# A minibinder on the strand and helix of an N-acetyltransferase

The starting design is a 79-residue minibinder that lays its second strand alongside a strand of its target, an N-acetyltransferase from Undibacterium.

Target sequence: MFSIALRQLYPSDLTAFLKIHCDPKTTQFNPAGPYTPLRATELLQTWCAHWQQHGFGYWTVTDAEQPEQVIGFGGIMRKKVGHLDGLNIYFRLAPTAWGKGYASQIALAALDLAFTELKASEVLGLVHKDNLASRRTLERAGFVQFTTLNDAADNEPSLIYRALPGSAAEPKA

Starting binder sequence: MKYYLIRIDASGISLKELLKKLKKVIEKLKKKDKGFRGAKIIFYETGKRERALIALKTDESKKILKKELGKEVKVKFLN

Computed backbone of the complex, before any changes:
């Protein structure tokens, strides 16, 4: 039995945030590569400000039985996805947390928050076409491929996935 | 085999105490239900409240699950 806790992120999560976001293993599908420590610090500050402003945002993901052990970050927050302005789903886990179904669990919690508390009309996710693990995670949670982001002629297109109220699904057999 | 997704009101319960309560029910189900295939517990918070989701794979009926979980926590089945 695997149990995770998804809590508000704080500036005090910086050490874990740097470890995960600056790791080349977790950023192989980032167009710009690993975050620098300066850039990751700024990103954490932005995400903390979102929590203060909106009362929700991306979570710090912990082992529920060892809540001091941060294993990743993820959830939903307000963000532009291409030209769309809405809720964006995100997950980035430490390599030691991969293959345990945690990204799918984050997605289930995110959709519950979005559709039952926030009353959102949709949730969007941006994913690299070659990131098959993230695509599978989104599909199993009830997201469907919605459109593509062709924002630069010299860049590979990104996929935009979408979930609607009532689309959260148990996996097909 | 049945799949259940269950929301639990976690307000006013510490994470440690809630996990203890849910483990108690899950261990009872494991002993009783030969078709038990697993449980995943997801705790999450917002600025307004704390919730948990349980994803269960079991042969047990919704009625019995609602009874056993309801002894410990307030639940709503999502499917």
């Amino acid at each position: 039995m695997f149990s995770i806790a998804l809590r508000q992120l704080y500036p005090s999560d910086l050490t874990a945030f740097l470890k995960i976001h600056c790791d080349p293993k977790t950023t192989q599908f980032n167009p710009a590569g690993p975050y620098t420590p300066l850039r990751a610090t700024e990103l954490l500050q932005t995400w903390c400000a979102h929590w203060q402003q909106h009362g929700f945002g991306y979570w710090t993901v912990t082992d529920a039985e060892q809540p001091e052990q941060v294993i990743g970050f993820g959830g939903i927050m307000r963000k532009k996805v291409g030209h769309l302005d809405g809720l964006n789903i995100y997950f980035r886990l430490a390599p030691t947390a991969w293959g345990k179904g945690y990204a799918s669990q984050i997605a289930l919690a995110a959709l519950d928050l979005a559709f039952t508390e926030l009353k959102a009309s949709e949730v969007l996710g941006l994913v690299h076409k070659d990131n098959l693990a993230s695509r599978r995670t989104l599909e199993r949670a009830g997201f469907v491929q919605f459109t593509t982001l062709n924002d630069a002629a010299d860049n590979e297109p990104s996929l935009i996935y979408r979930a609607l109220p009532g689309s959260a699904a148990e996996p097909k057999a | 085999m049945k799949y259940y997704l269950i929301r639990i009101d976690a307000s006013g319960i510490s994470l440690k105490e809630l996990l203890k309560k849910l483990k108690k029910v899950i261990e009872k189900l494991k002993k009783k239900d030969k078709g038990f295939r697993g449980a995943k517990i997801i705790f999450y918070e917002t600025g307004k409240r704390e919730r948990a989701l349980i994803a269960l794979k079991t042969d047990e009926s919704k009625k019995i699950l609602k009874k056993e979980l309801g002894k410990e926590v307030k639940v709503k089945f999502l499917n």

Binder Ile41, Phe43 and Glu45 form backbone hydrogen bonds with the target's N-terminal segment, including Ile4 and Leu6. Binder Ile42 and Tyr44 reach between that strand and a target helix, whose acidic Asp112 and Glu117 are met by binder arginines. All structures here are models, and every effect on binding is predicted from them rather than measured.

Each variant is made from the best design so far and compared with it. Mutations always refer to the binder.

## The central strand and its flanks

The first variant combines Ile42Leu, Arg49Lys and Leu78Lys, and is predicted to bind much more weakly. Leu42 keeps target Gln105 and gains Ala109, but loses the isoleucine's contacts with target Ile4, Leu6 and Leu108. Lys49 preserves the salt bridge to target Glu117, and position 78 is peripheral. A poorer hydrophobic fit at 42 is the likely cause, though it is not isolated. The variant is dropped.

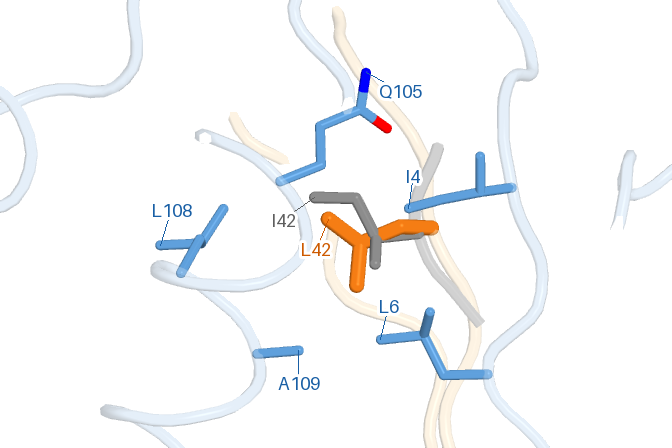
Ile42Leu near target Ile4, Leu6, Gln105, Leu108 and Ala109, with the old side chain gray, the new one orange and target residues blue. Each close-up shows one of several predicted models, with close polar atoms joined by dashes; some don't hold up in repeat predictions, and the text doesn't count them.

Lys48Asp leaves predicted affinity about the same. This loop residue stops touching target Glu117, and binder Thr46 loses its hydrogen bond to that glutamate, but binder Arg51 gains a salt bridge to it, perhaps compensating. Lys48 stays.

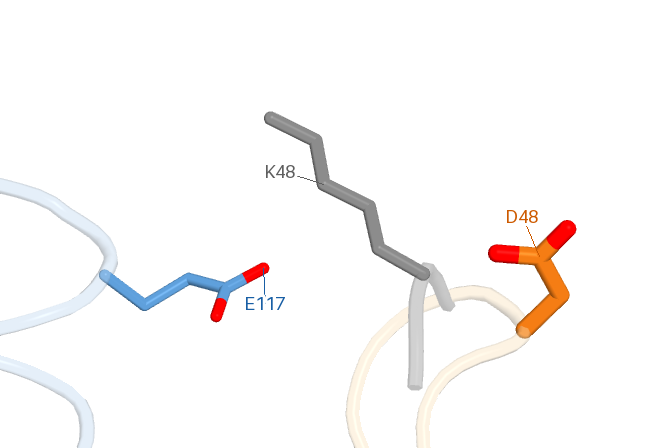
Lys48Asp beside target Glu117.

Thr46His is predicted to be tolerated, with no clear gain. Histidine covers target Leu113 and Glu117 as threonine does, without the hydrogen bond to Glu117, and binder Arg51 again picks up that partner. The bond appears replaceable, but the starting design stands.

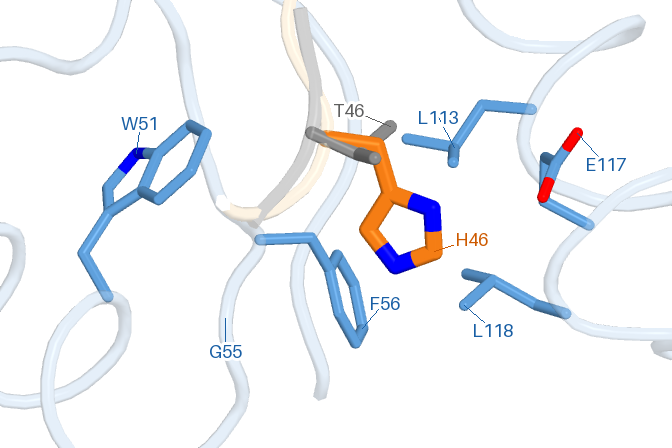
Thr46His among target Phe56, Leu113 and Glu117.

With Tyr3Phe, computed binding goes up. Without its hydroxyl, the ring on the binder's first strand still rests against target Glu170 and also reaches Pro171. Binder Arg7 gains a hydrogen bond to target Thr116, and binder Tyr44 gains one to the backbone of target Leu113. A less polar ring may settle better here, and this becomes the best design so far.

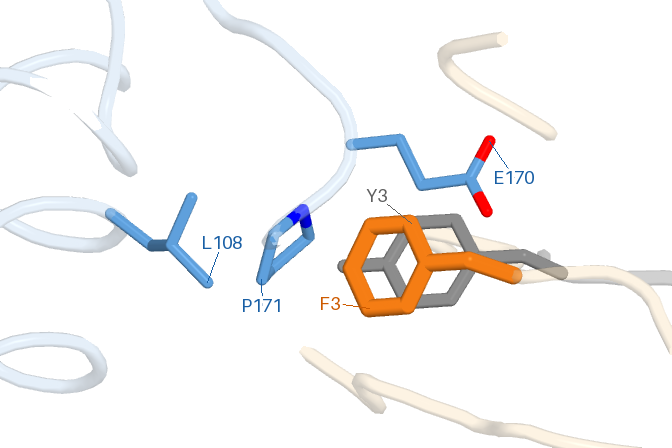
Tyr3Phe near target Leu108, Glu170 and Pro171.

Ile26Val with Phe43Tyr brings a large predicted loss. The shorter Val26 lets go of target Met1, and the pose shifts. Tyr43 leaves target Ala5 and Ala64 and hydrogen-bonds to Asp112, while binder Tyr44 takes over the backbone pairing with target Ile4 and Leu6. The strand seems to slip out of register, perhaps because a hydroxyl suits the alanine patch poorly. Neither mutation is kept.

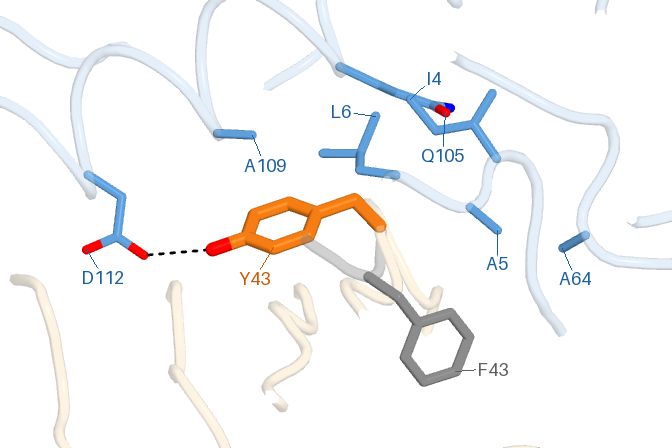
Phe43Tyr with target Ile4, Ala5, Leu6, Ala64 and Asp112.

Phe3Tyr and Gly70Arg together are predicted to bind more weakly. Tyr3 still touches target Glu170 and Pro171, and Arg70 finds no lasting partner. The pose shifts, however, separating binder Leu19 from target Ala64 and breaking the salt bridge from binder Lys23 to target Glu65. This agrees with a preference for Phe3, although Arg70 may contribute. Both mutations are discarded.

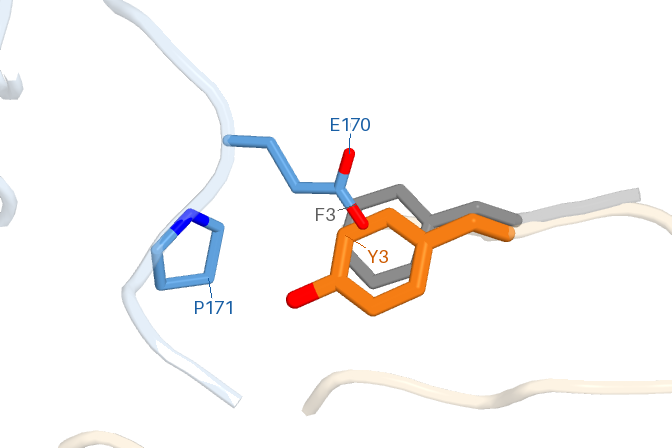
Phe3Tyr near target Glu170 and Pro171, with the old binder laid onto the new pose.

## The binder's first helix and the end of the paired strand

Leu19Phe with Gly47Ile gives a predicted gain. On the binder's first helix, Phe19 spans target Ser3, Ala64 and Glu65, where leucine reaches only Ala64. In the loop after the paired strand, Ile47 keeps the backbone hydrogen bond to target Gly55 and adds side-chain contact with it. Both plausibly cover more surface, so neither takes sole credit, and both are carried forward.

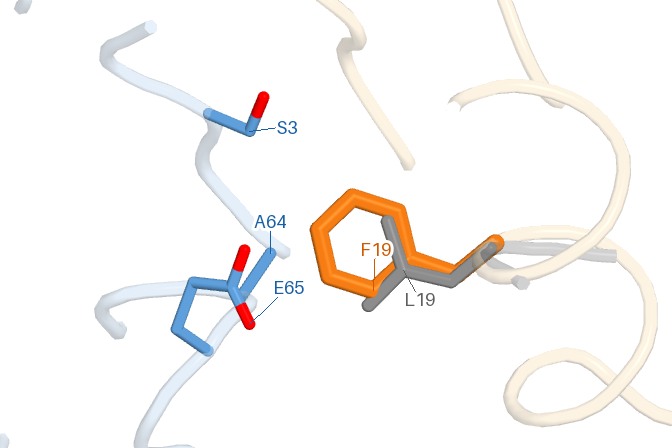
Leu19Phe beside target Ser3, Ala64 and Glu65.

Predicted affinity decreases with Glu45Trp. The backbone bonds to target Leu6 and Trp59 survive, but the indole lies along target Ala5, Leu6 and Arg7, and the glutamate's hydrogen bond to the backbone of target Gln8 is gone. Binder Phe3 also loses target Leu108. A bulky, rigid ring may fit this spot poorly, and Glu45 stays.

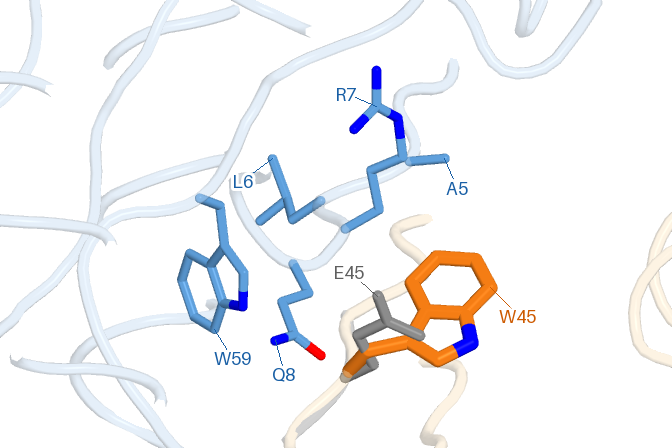
Glu45Trp along target Ala5, Leu6, Arg7, Gln8 and Trp59.

The variant carrying Leu15Gln, Ile47Thr and Arg49Lys is predicted to bind more tightly. Thr47 retains the contacts with target Gly55, adds a hydrogen bond to its backbone and reaches target Trp51. Lys49 pairs with target Glu117 as arginine does, and Gln15 only grazes target Ala5. The contacts cannot establish which mutation matters, and all three enter the best design so far.

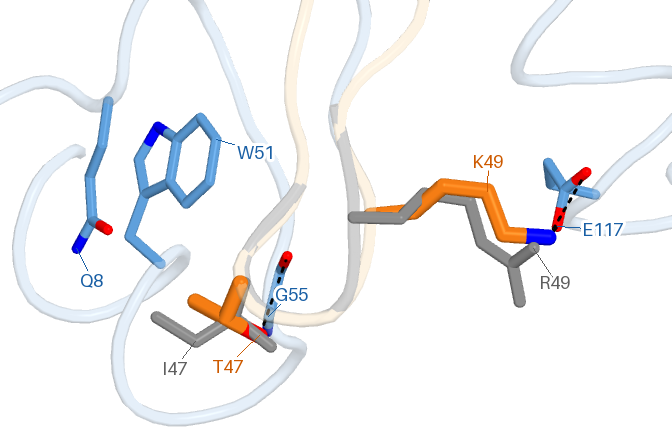
Ile47Thr and Arg49Lys with target Gln8, Trp51, Gly55 and Glu117.

## The acidic helix face and the neighboring loop

Lys49Arg with Arg51Val makes little predicted difference. Valine gives up the salt bridges to target Asp112 and Glu117 and the hydrogen bond to Thr116. Arg49 still pairs with target Glu117, and binder Arg7 now joins it, so neighboring positive charges may cover for the loss. The pair is not adopted.

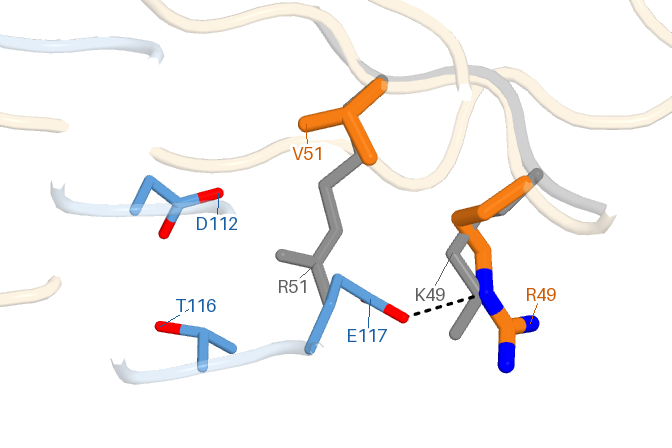
Arg51Val and Lys49Arg facing target Asp112, Thr116 and Glu117.

Computed binding holds steady under Ser14Pro, Asp33Phe and Thr47Ile. Positions 14 and 33 lie in loops with no lasting target contact before or after. Ile47 touches target Trp51 and Gly55 and lacks only the threonine's extra hydrogen bond. None of these is carried forward.

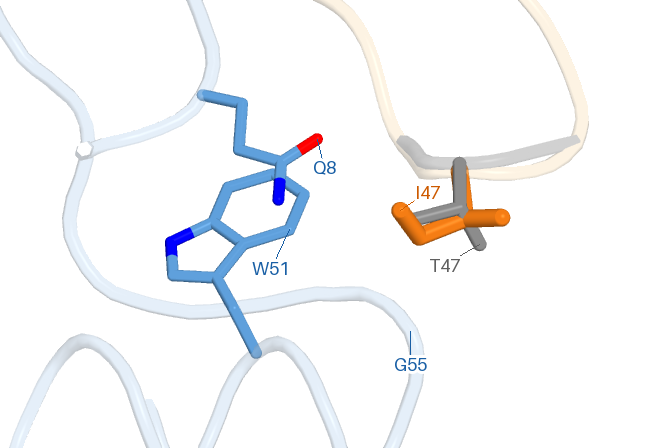
Thr47Ile near target Gln8, Trp51 and Gly55.

Phe3Ile, Arg7Ile and Leu53Ile are together predicted to be damaging. Ile3 loses the ring's contacts with target Leu108, Ala169 and Glu170. Ile7 can form neither the salt bridge to target Asp112 nor the hydrogen bond to Thr116. Ile53 stays against target Asp112 and adds Ala109, which makes positions 3 and 7 the likelier causes. The variant is set aside.

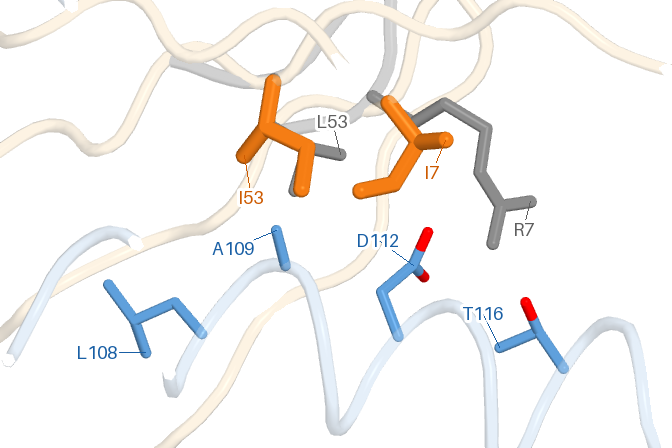
Leu53Ile and Arg7Ile by target Leu108, Ala109, Asp112 and Thr116.

Thr47Ile alone leaves predicted affinity essentially unchanged. Again the backbone bond to target Gly55 and the contact with Trp51 persist while the side-chain hydrogen bond disappears. That bond therefore seems to add little, and it is unlikely to explain the earlier predicted gain from Leu15Gln, Ile47Thr and Arg49Lys. Thr47 remains.

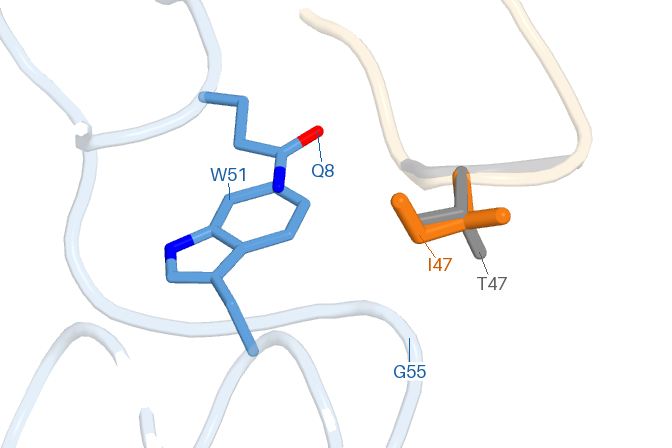
Thr47Ile as a single mutation, with target Gln8, Trp51 and Gly55.

## The paired strand and its surroundings

Lys40Phe, Glu45Met and Arg51Lys are predicted to be tolerated as a set, without improvement. Phe40 adds target Phe2 to the existing Gln105 contact, and Lys51 reproduces the arginine's interactions. Met45 loses the hydrogen bonds to target Leu6 and Gln8 but lies against target Arg7, Gln8 and Trp51. A flexible side chain may fit here where tryptophan struggles, unless the other mutations mask a cost. The best design so far is unchanged.

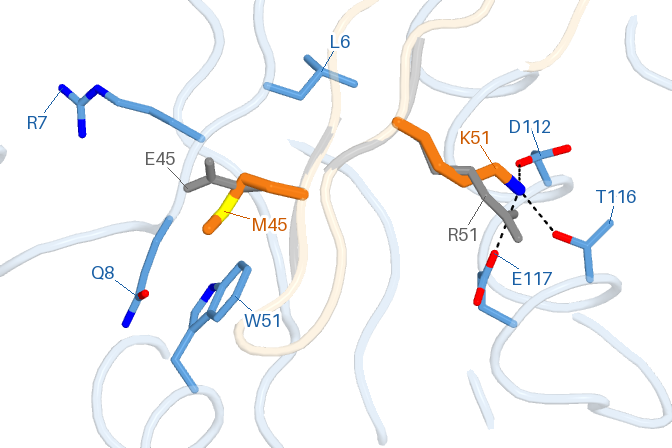
Glu45Met and Arg51Lys with target Arg7, Gln8, Trp51, Asp112, Thr116 and Glu117.

Computed binding goes down sharply with Gln15Glu and Tyr44Leu. Position 15 only brushes target Ala5 in either form. Tyr44 stretches from target Leu6 and Trp59 to Ala109, Asp112 and Leu113, hydrogen-bonding to Asp112, whereas leucine reaches only Leu6 and Trp59. Losing this span from strand to helix probably accounts for much of the effect, and neither mutation is kept.

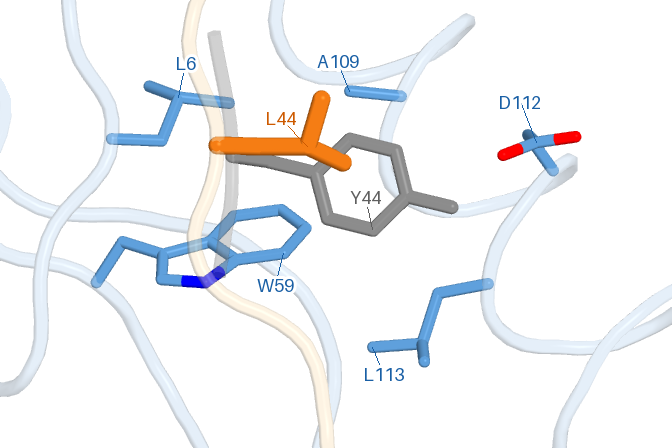
Tyr44Leu among target Leu6, Trp59, Ala109, Asp112 and Leu113.

Ile13Thr with Lys24Arg is neutral in the prediction. Neither the loop position nor the helix position holds a steady contact with the target before or after, which fits the lack of effect. The pair is left behind.

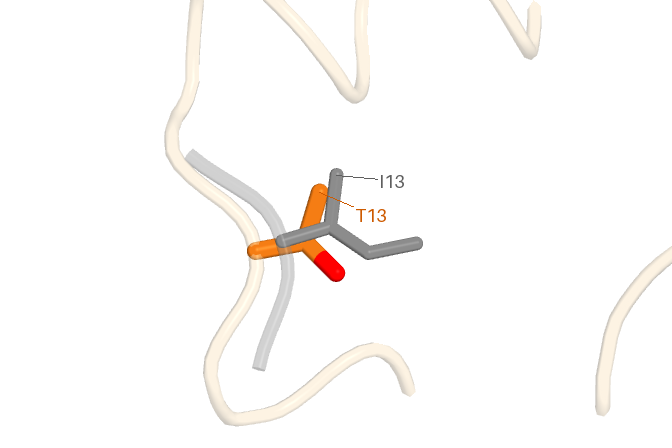
Ile13Thr, with no target residue close enough to be drawn.

Combining Tyr44Leu and Glu45Phe produces a large predicted loss. Leu44 again falls short of the target helix. Phe45 keeps the backbone pairing with target Leu6 but loses target Arg7, Gln8 and Trp59. Two large predicted losses now share Leu44, which strengthens the case for tyrosine, although a ring at 45 may add its own cost. The variant is dropped.

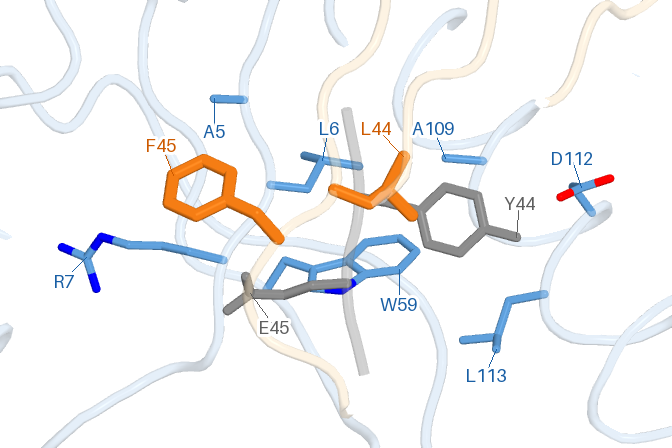
Tyr44Leu and Glu45Phe with target Leu6, Arg7, Trp59, Ala109, Asp112 and Leu113.

Ala39Pro, Thr47Ile and Arg51Glu are predicted to bind far more weakly. Glu51 replaces salt bridges to target Asp112 and Glu117 with a negative charge close to Glu117. Since valine and lysine are tolerated here in other combinations, repulsion is a likelier explanation than the missing arginine. Ile47, neutral alone, now loses target Trp51. Pro39 sits closer to target Met1 but could distort the start of the paired strand, so the cause is not isolated. None of the three is kept.

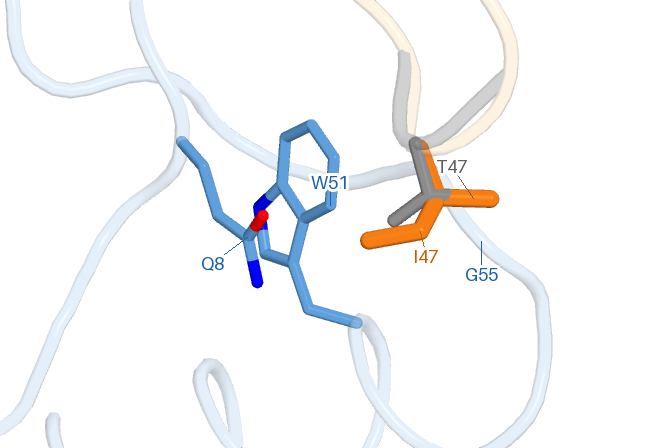
Thr47Ile, one of this variant's mutations, near target Gln8, Trp51 and Gly55.

## What this target asks of a binder

The best design overall carries Tyr3Phe, Leu15Gln, Leu19Phe, Gly47Thr and Arg49Lys. It is predicted to bind much more tightly than the start, with a confidently modelled interface.

Final binder sequence: MKFYLIRIDASGISQKELFKKLKKVIEKLKKKDKGFRGAKIIFYETTKKERALIALKTDESKKILKKELGKEVKVKFLN

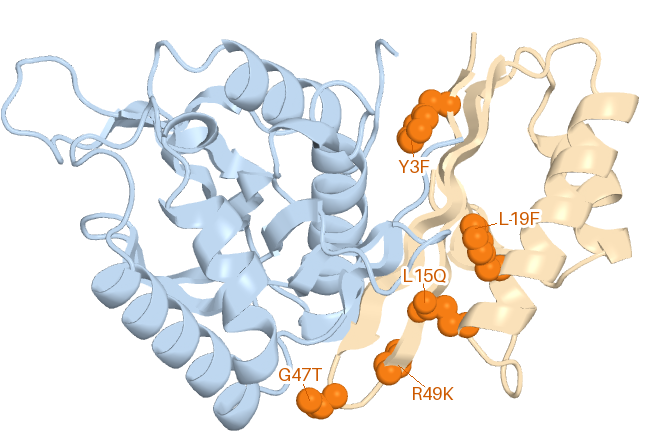
The whole final complex, with the target pale blue, the binder pale orange and the side chains that differ from the start as orange spheres.

The predictions favor a binder strand held in register against target Ile4 and Leu6. Along it, they favor Ile42 against target Ile4 and Leu108, Phe43 over target Ala5 and Ala64, and Tyr44 reaching across to target Asp112. Variants with leucine at 42 or 44, or tyrosine at 43, show large predicted losses, though always alongside other mutations. Position 45 appears to suit a flexible glutamate or methionine better than an aromatic ring.

Around this core, the predictions favor phenylalanine at binder position 3, near target Leu108 and Glu170, and probably at 19, over target Ala64. Either threonine or isoleucine serves at 47, against target Trp51 and Gly55.

Facing target Asp112 and Glu117, they favor positive charge shared among binder positions 7, 49 and 51, with arginine or lysine acceptable at the latter two. One of these charges can apparently be spared if its neighbors compensate, but an acidic side chain at 51 is best avoided.